The target is a Roadblock/LAMTOR2 domain-containing protein from Methanonatronarchaeia, or possibly one domain of it: MNNDSGVQGYGGKGFSEIDSVLDELVEIEGVKACILYRVDGTPISIKLSGEPVGFSRLINWMENEVKYVMNEIQKRDLDSIVFTFNEMTVFFYPSSRSTVLTTVTDKDVHSQLISIESKRVTEIIGDCVR

The starting design is a minibinder of 73 residues: ESRADNLVAVPLPNDEAIIALIGKDGELTFYRSSPKDDDDDYEVEEIPESEAKKLLEKNGFDFEKIFKDYKKN

Here is the predicted structure of the unmutated complex.
């Protein structure tokens, strides 16, 4: 039985739209994962492209970094913060006051494409969350 | 028409990092981040591009490849 008394807090957009736009991001060539985090590091949605090697360690690192990344983004009025490792790149984009969109890619991905698509997705996410 | 300011961090051994701030016009400013006494605080020093390149290449990173999409040429 469905529940008719569901919570309504978004301007016509739901969590299914968040999942749909993350699916769009993860399908971009070179993207291995897209994760929407609360700024405390709690994942809201996780999308993977296959089975990335070493993903558990990367997830732990990202969860610990999200708070510091958001603080720096706000402090310096940045569009994004990008961490470049030898084998992968991690992009952090603020998506609202309380959420951060994270994209994990191969190191050869086109960063401008990631930036354009991530900004579009963060606007949709911002409309969906408080 | 987003703001062009971005931050690129390249983590290095011993909890150090090379940090690049990328200005609206594509200008890069480089910094070296290192821990002070513990994990609570970090010291950040602006460094020349040539020093950032040396440090990155010493640690196996390809400076030109990392920053190719951000540089104004």

The site centres on a target strand running from Ser80 to Thr84. The binder's first strand pairs with it and the preceding Asp79 through backbone hydrogen bonds, while binder Leu7, Ala9 and Pro11 cover a hydrophobic patch made of target Leu78, Ile81, Phe83 and Phe85. Binder Phe61 rests against target Phe85 and Asn86. Around this core, binder Arg3 and Lys65 form salt bridges with target Asp77 and Asp108, and binder Asp69 hydrogen bonds to target Ser111. All structures and changes in binding described here come from computation, with none measured.

What happens when a candidate changes the binder's asparagine 6 to histidine and proline 11 to phenylalanine? It is predicted to bind more tightly, and becomes the best design so far. His6 keeps the hydrogen bond to target Ser80 and adds packing against Asp79. Phe11 touches target Phe83 and Phe85, as the proline does, but also reaches Trp61 and makes a backbone hydrogen bond with Thr84. Proline has no amide hydrogen to donate, so its replacement plausibly extends the strand pairing while filling out an aromatic cluster, though either edit could be responsible for the gain.

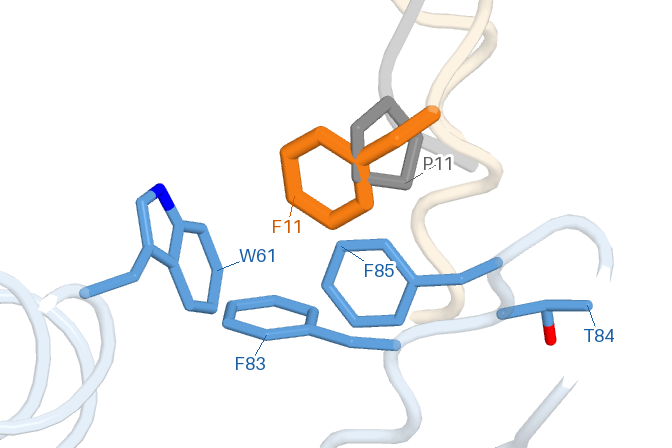
Proline 11 to phenylalanine, with the old side chain gray, the new one orange, and target Trp61, Phe83, Thr84 and Phe85 blue. In every panel, a dashed line is a polar contact in that particular model; only those that persist from model to model count as bonds in the text.

How does that design respond to changing histidine 6 to lysine and alanine 9 to methionine? Predicted binding weakens, and neither edit is kept. Lys6 gives up the hydrogen bond to target Ser80 and the packing on Asp79, while Met9, for all its length, finds only the partners alanine has. A contact between binder Leu21 and target Arg76 also disappears.

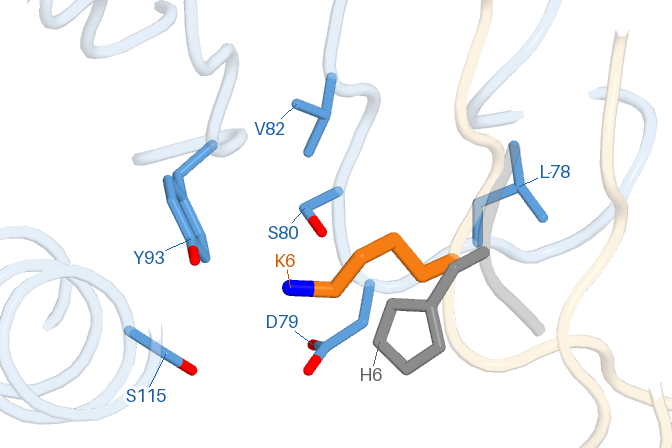
Histidine 6 to lysine, near target Leu78, Asp79, Ser80, Tyr93 and Ser115.

What about alanine 9 to asparagine with valine 10 to tyrosine? By the model, this candidate is far less likely to bind, and it is dropped. In the best design so far, Ala9 lies against target Phe83 and Val10 against Thr84. A polar amide may suit the aromatic surface poorly, or tyrosine may be too bulky, but the candidate cannot be placed reliably enough to tell.

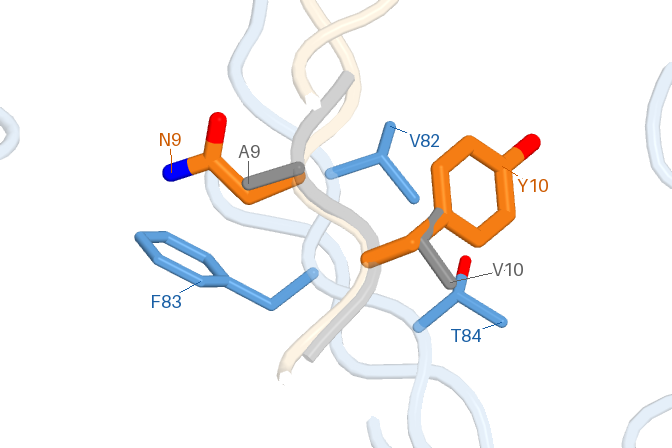
Alanine 9 to asparagine and valine 10 to tyrosine, with target Val82, Phe83 and Thr84.

What follows from changing leucine 7 to methionine and valine 8 to phenylalanine? The pair is predicted to be strongly deleterious and is set aside. Leu7 nestles against target Leu78 and Ile81, whereas Val8 only grazes Val82 and Thr84. No dependable structure of the new complex emerges. Since both replacements are hydrophobic, the result suggests that shape also matters along this strand.

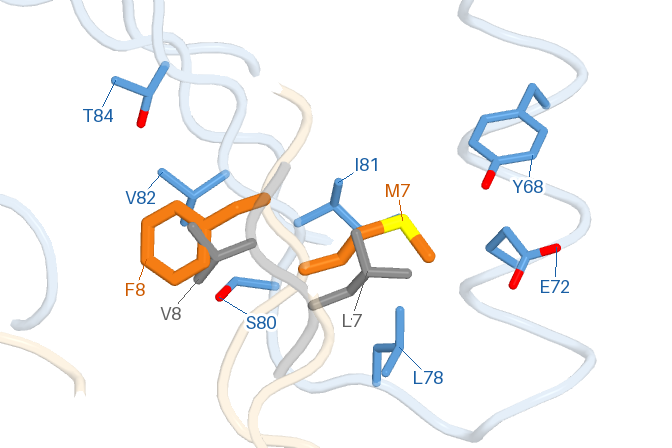
Leucine 7 to methionine and valine 8 to phenylalanine, with target Leu78, Ile81, Val82 and Thr84.

How does a candidate fare with histidine 6 to phenylalanine and valine 8 to isoleucine? The model finds it much less likely to bind, so it goes no further. Its position on the target is uncertain. Phenylalanine keeps a ring but lacks the nitrogens that let histidine hydrogen bond to target Ser80, which is one possible cause; the larger Ile8 is another.

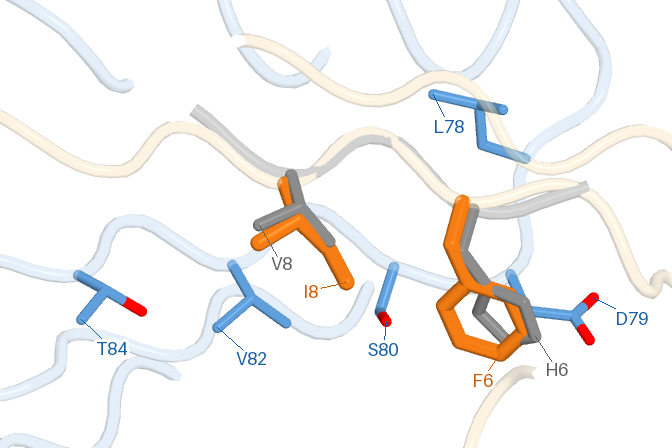
Histidine 6 to phenylalanine and valine 8 to isoleucine, with target Asp79, Ser80, Val82 and Thr84.

In the binder's loops, what is the effect of alanine 4 to serine and phenylalanine 61 to leucine? Binding becomes far less likely by the model, and both edits are discarded. Ala4 has no steady partner, but binder Phe61 spans target Thr84, Phe85 and Asn86. Leucine may cover that stretch less well than a broad ring, although there is no trustworthy pose to confirm it.

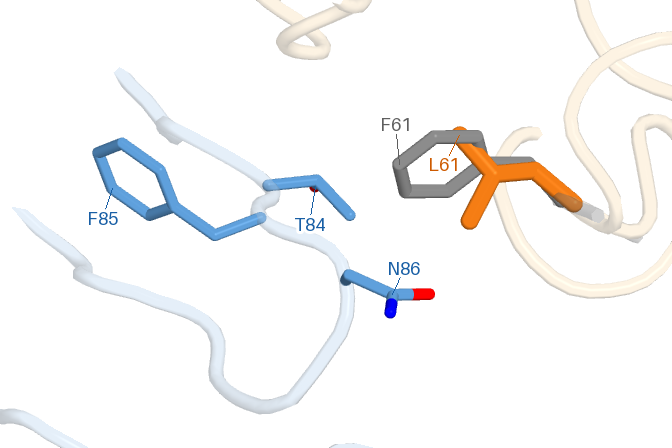
Phenylalanine 61 to leucine, laid onto the earlier design's pose beside target Thr84, Phe85 and Asn86.

What if the edits are valine 8 to alanine and leucine 21 to tyrosine? This candidate is predicted to bind more weakly and is not retained. Ala8 still brushes target Val82 but no longer Thr84, and Tyr21 leans on target Arg76 just as leucine does. Elsewhere, the salt bridge from binder Arg3 to target Asp77 is lost, which may contribute to the decline.

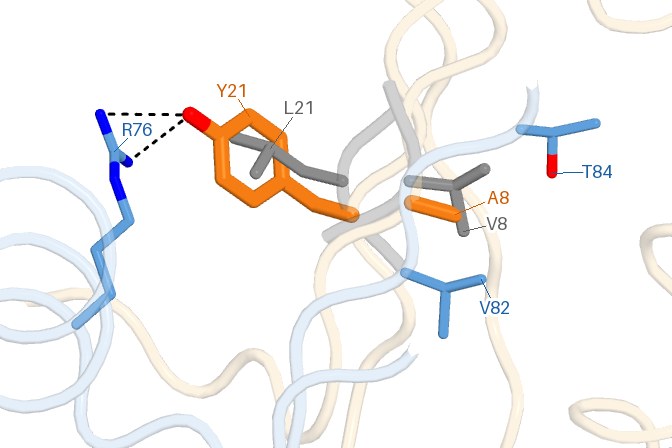
Leucine 21 to tyrosine and valine 8 to alanine, with target Arg76, Val82 and Thr84.

Where do leucine 7 to glutamate and aspartate 69 to methionine lead? They are predicted to be deleterious, leaving the best design so far unchanged. Glu7 preserves the backbone bonds to target Ser80 and Val82, but loses the packing against Leu78 and Ile81 and brings a negative charge close to target Glu72. Met69 trades the hydrogen bond to target Ser111 for packing against Ser111 and Gln112. Charge repulsion and lost hydrophobic cover are both plausible costs.

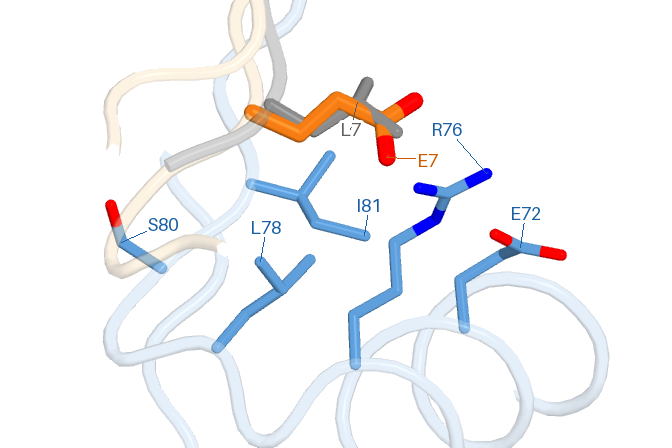
Leucine 7 to glutamate, among target Glu72, Arg76, Leu78, Ser80 and Ile81.

What comes of changing alanine 17 to glutamine and valine 44 to glutamine? Predicted binding tightens, and both edits join the best design so far. These positions, on the binder's second and fourth strands, have no steady contact with the target before or after. Binder Asp69 gains a hydrogen bond to target Gln112, so the effect may be indirect, but the contacts do not show how it arises.

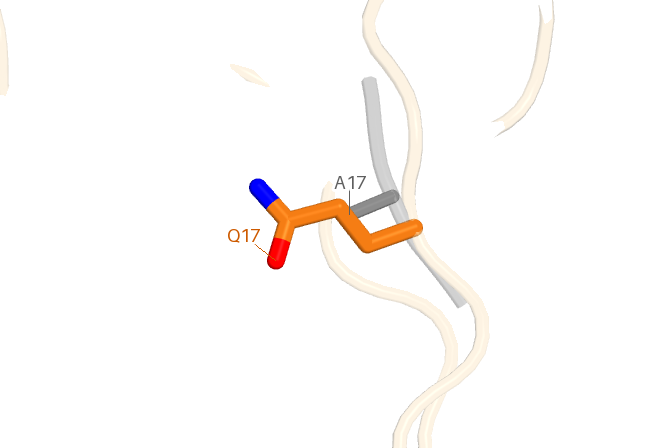
Alanine 17 to glutamine, with no target residue close enough to draw.

On this new background, how do histidine 6 to tyrosine and tyrosine 70 to phenylalanine perform? The candidate is far less likely to bind, by the model, and is left behind. Its contacts cannot be read with confidence. Before the edits, His6 engages target Asp79 and Ser80, and Tyr70, in the binder's second helix, skims target Val82. As with phenylalanine earlier, a larger ring may fit position 6 poorly, though neither is tested alone.

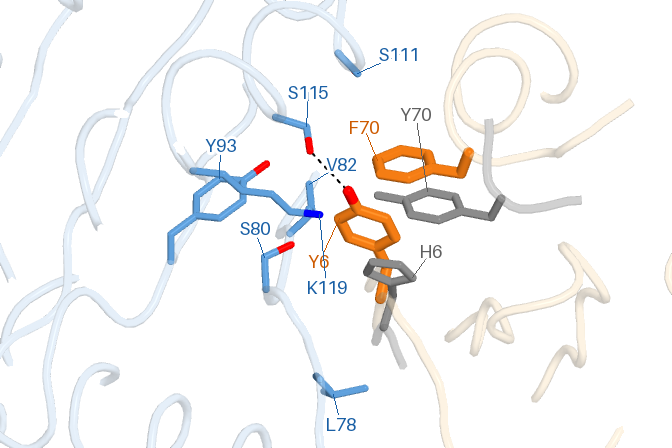
Histidine 6 to tyrosine and tyrosine 70 to phenylalanine, with target residues including Ser80, Val82 and Tyr93.

What does the model make of phenylalanine 11 to leucine with phenylalanine 61 to tyrosine? It predicts much weaker binding, so both phenylalanines stay. Leu11 holds the backbone bond to target Thr84 and the contact with Phe85, but loses target Trp61 and Phe83. Binder Tyr61 no longer rests on target Thr84, and the bond from Asp69 to target Gln112 goes too. Strand pairing apparently cannot make up for the thinner packing.

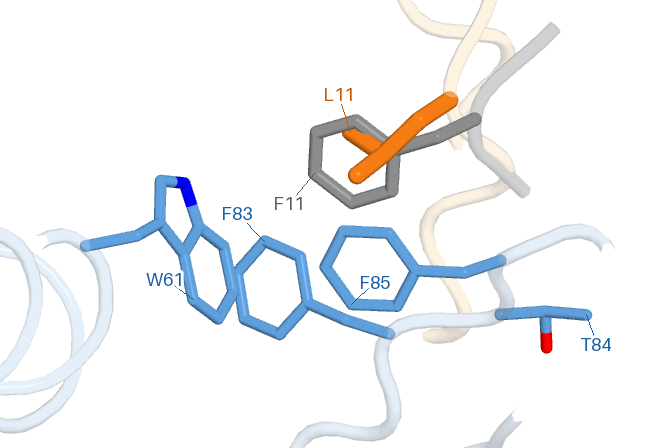
Phenylalanine 11 to leucine, facing target Trp61, Phe83, Thr84 and Phe85.

And alanine 4 to histidine with phenylalanine 11 to valine? These edits are predicted to weaken binding and are not carried forward. His4, like alanine, makes only glancing contact with the target around Asp77. Val11 repeats leucine's pattern, keeping target Thr84 and Phe85 while losing Trp61 and Phe83. That recurrence supports the idea that position 11 needs the reach of a phenyl ring.

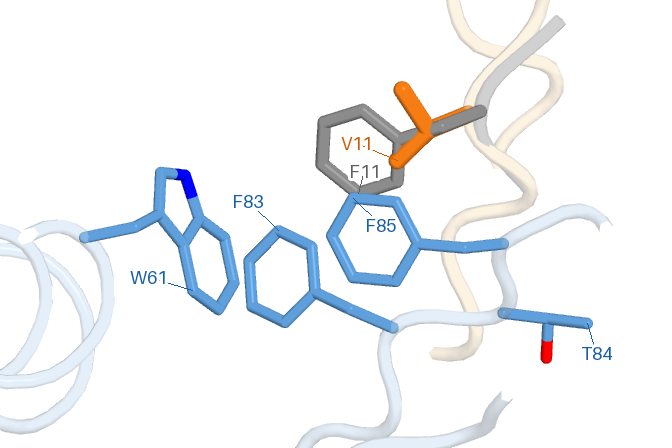
Phenylalanine 11 to valine, facing target Trp61, Phe83, Thr84 and Phe85.

What results from valine 8 to threonine and tyrosine 70 to asparagine? The prediction is strongly deleterious, and the candidate is dropped. Thr8 touches target Val82 and Thr84 as lightly as valine does, Asn70 loses a faint contact with Val82, and binder Asp69 lets go of target Gln112. Such modest differences do not readily explain so large a fall.

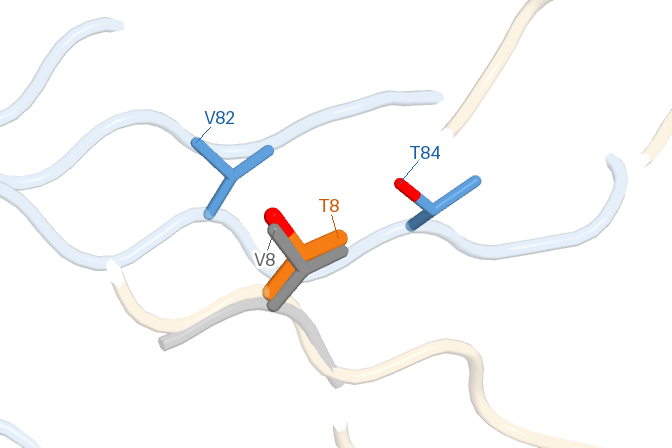
Valine 8 to threonine, beside target Val82 and Thr84.

How does the design take leucine 21 to phenylalanine and asparagine 59 to leucine? It is predicted to bind far more weakly, so neither edit stays. Phe21 still meets target Arg76, while Leu59, in the first helix, loses a marginal contact with target Asn86. Binder Val10 and Phe61 both stop packing against target Thr84, and Asp69 loses its bond to target Gln112. These scattered losses suggest a shift in how the binder sits.

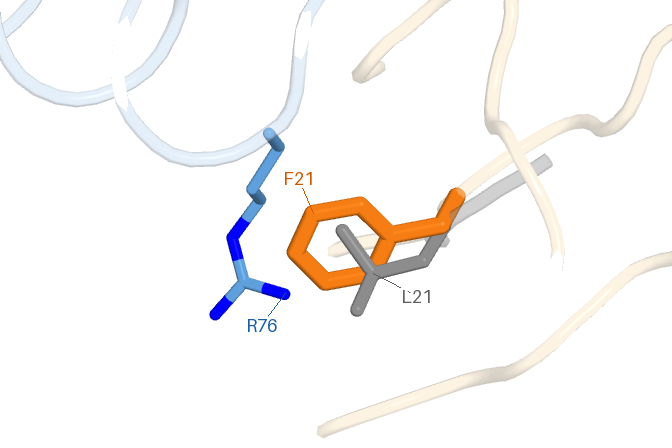
Leucine 21 to phenylalanine, next to target Arg76.

What happens with leucine 7 to asparagine and phenylalanine 11 to tyrosine? The model rates binding as much less likely, and the edits are discarded. Leu7 covers target Ile81 and Phe11 the target's aromatic cluster, so each edit adds a polar group where the contact is hydrophobic. Burying such groups without partners could be costly, but the new arrangement is too uncertain to check.

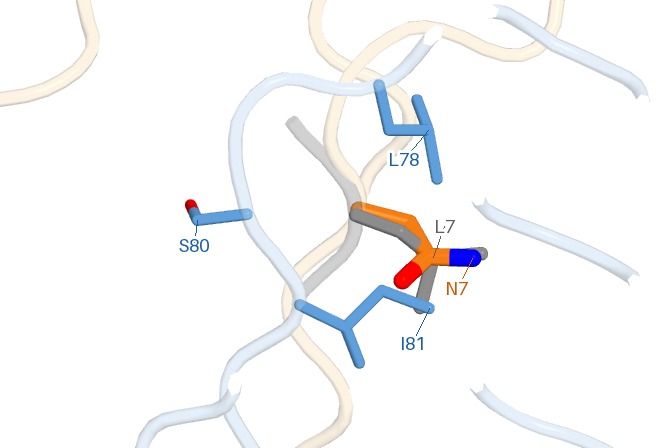
Leucine 7 to asparagine, laid onto the earlier design's pose near target Leu78, Ser80 and Ile81.

What is the effect of aspartate 5 to leucine together with lysine 65 to isoleucine? Predicted binding is far weaker, and the charged residues remain. Leu5 removes a negative charge near target Asp79, keeps the backbone bond to it and adds one to Ser80, all of which looks favorable. Against that, Ile65 loses lysine's slight contact with target Asp108, and Asp69 its bond to target Gln112. The contacts leave the size of the loss unexplained.

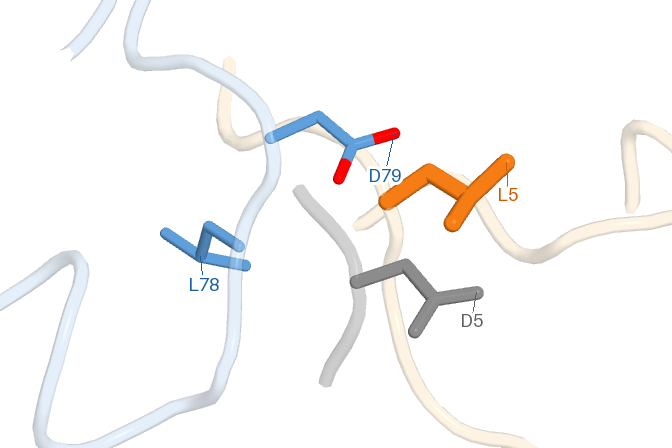
Aspartate 5 to leucine, beside target Leu78 and Asp79.

How about alanine 9 to serine and isoleucine 66 to leucine? This pair is predicted to be highly deleterious and is not kept. Ser9 retains the backbone bonds to target Val82 and Thr84 and the contact with Phe83. Leu66 sits more fully against target Thr84, while Asp69 again loses its bond to target Gln112. A hydroxyl beside the hydrophobic patch may carry a penalty, but the contacts give no clear cause.

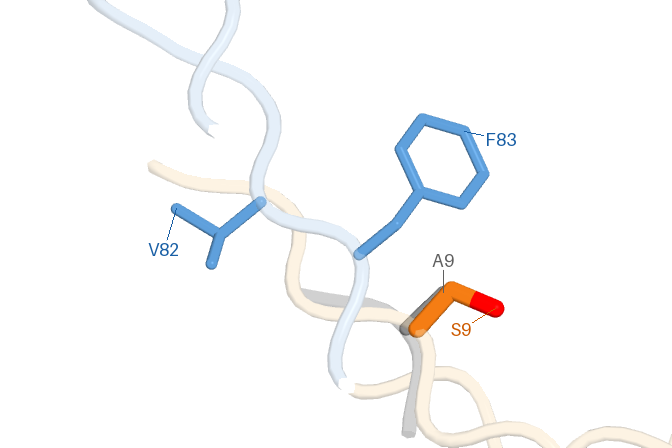
Alanine 9 to serine, beside target Val82 and Phe83.

What do leucine 28 to methionine and serine 33 to asparagine bring? They are predicted to be beneficial, and this candidate becomes the best design so far. Both positions lie on the binder's third strand, and neither steadily touches the target before or after. An effect on the binder's own fold is conceivable, but no contact accounts for the gain.

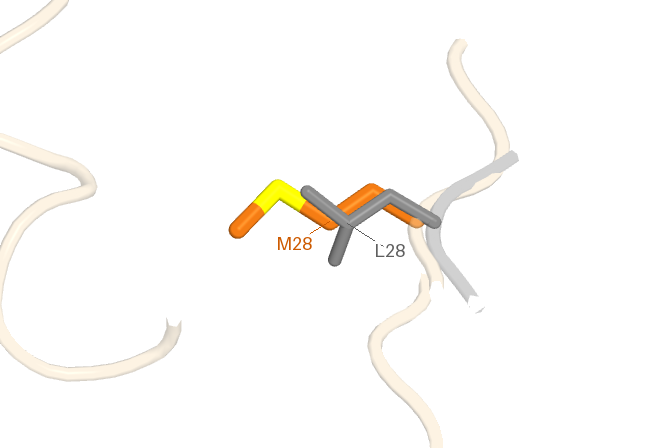
Leucine 28 to methionine, with no target residue near enough to draw.

That candidate is the best design overall, and is predicted to bind far more tightly than the start. It carries His6, Phe11, Gln17, Met28, Asn33 and Gln44: ESRADHLVAVFLPNDEQIIALIGKDGEMTFYRNSPKDDDDDYEQEEIPESEAKKLLEKNGFDFEKIFKDYKKN

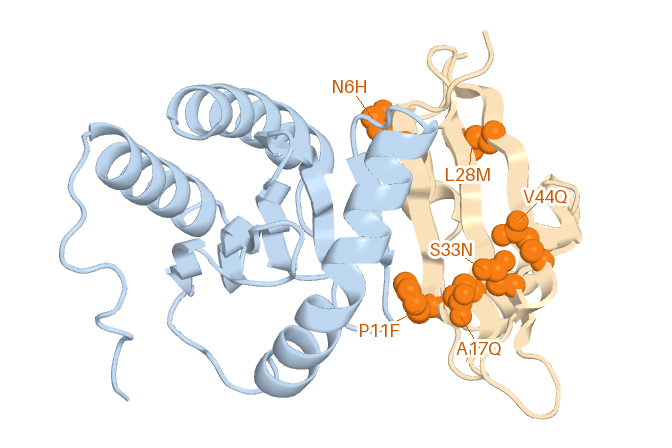
The whole final complex, with the target pale blue, the binder pale orange, and side chains that differ from the start as orange spheres.

Against this target, the predictions favor a binder strand that pairs with the backbone from Asp79 to Thr84 and covers the adjoining hydrophobic patch. They favor leucine at binder position 7 for target Leu78 and Ile81, a small nonpolar alanine at 9 for Phe83, and phenylalanine at 11 for Trp61, Phe83 and Phe85. Between these, the preferred residues are a hydrogen-bonding histidine at 6 and valines at 8 and 10. Support comes from binder Phe61 over target Thr84 to Asn86, Leu21 against target Arg76, positive Arg3 and Lys65 opposite target Asp77 and Asp108, and Asp69 bonding to target Ser111 and Gln112.

Because the edits come in pairs, each single preference is an inference. Within that limit, the predictions favor avoiding polar or charged side chains at binder positions 7 and 9, smaller ones at 11, and lysine or larger rings at 6. They also favor caution with conservative swaps at Phe61 and with lightly touching residues such as Val8 and Tyr70, where sparse contact does not guarantee freedom to change.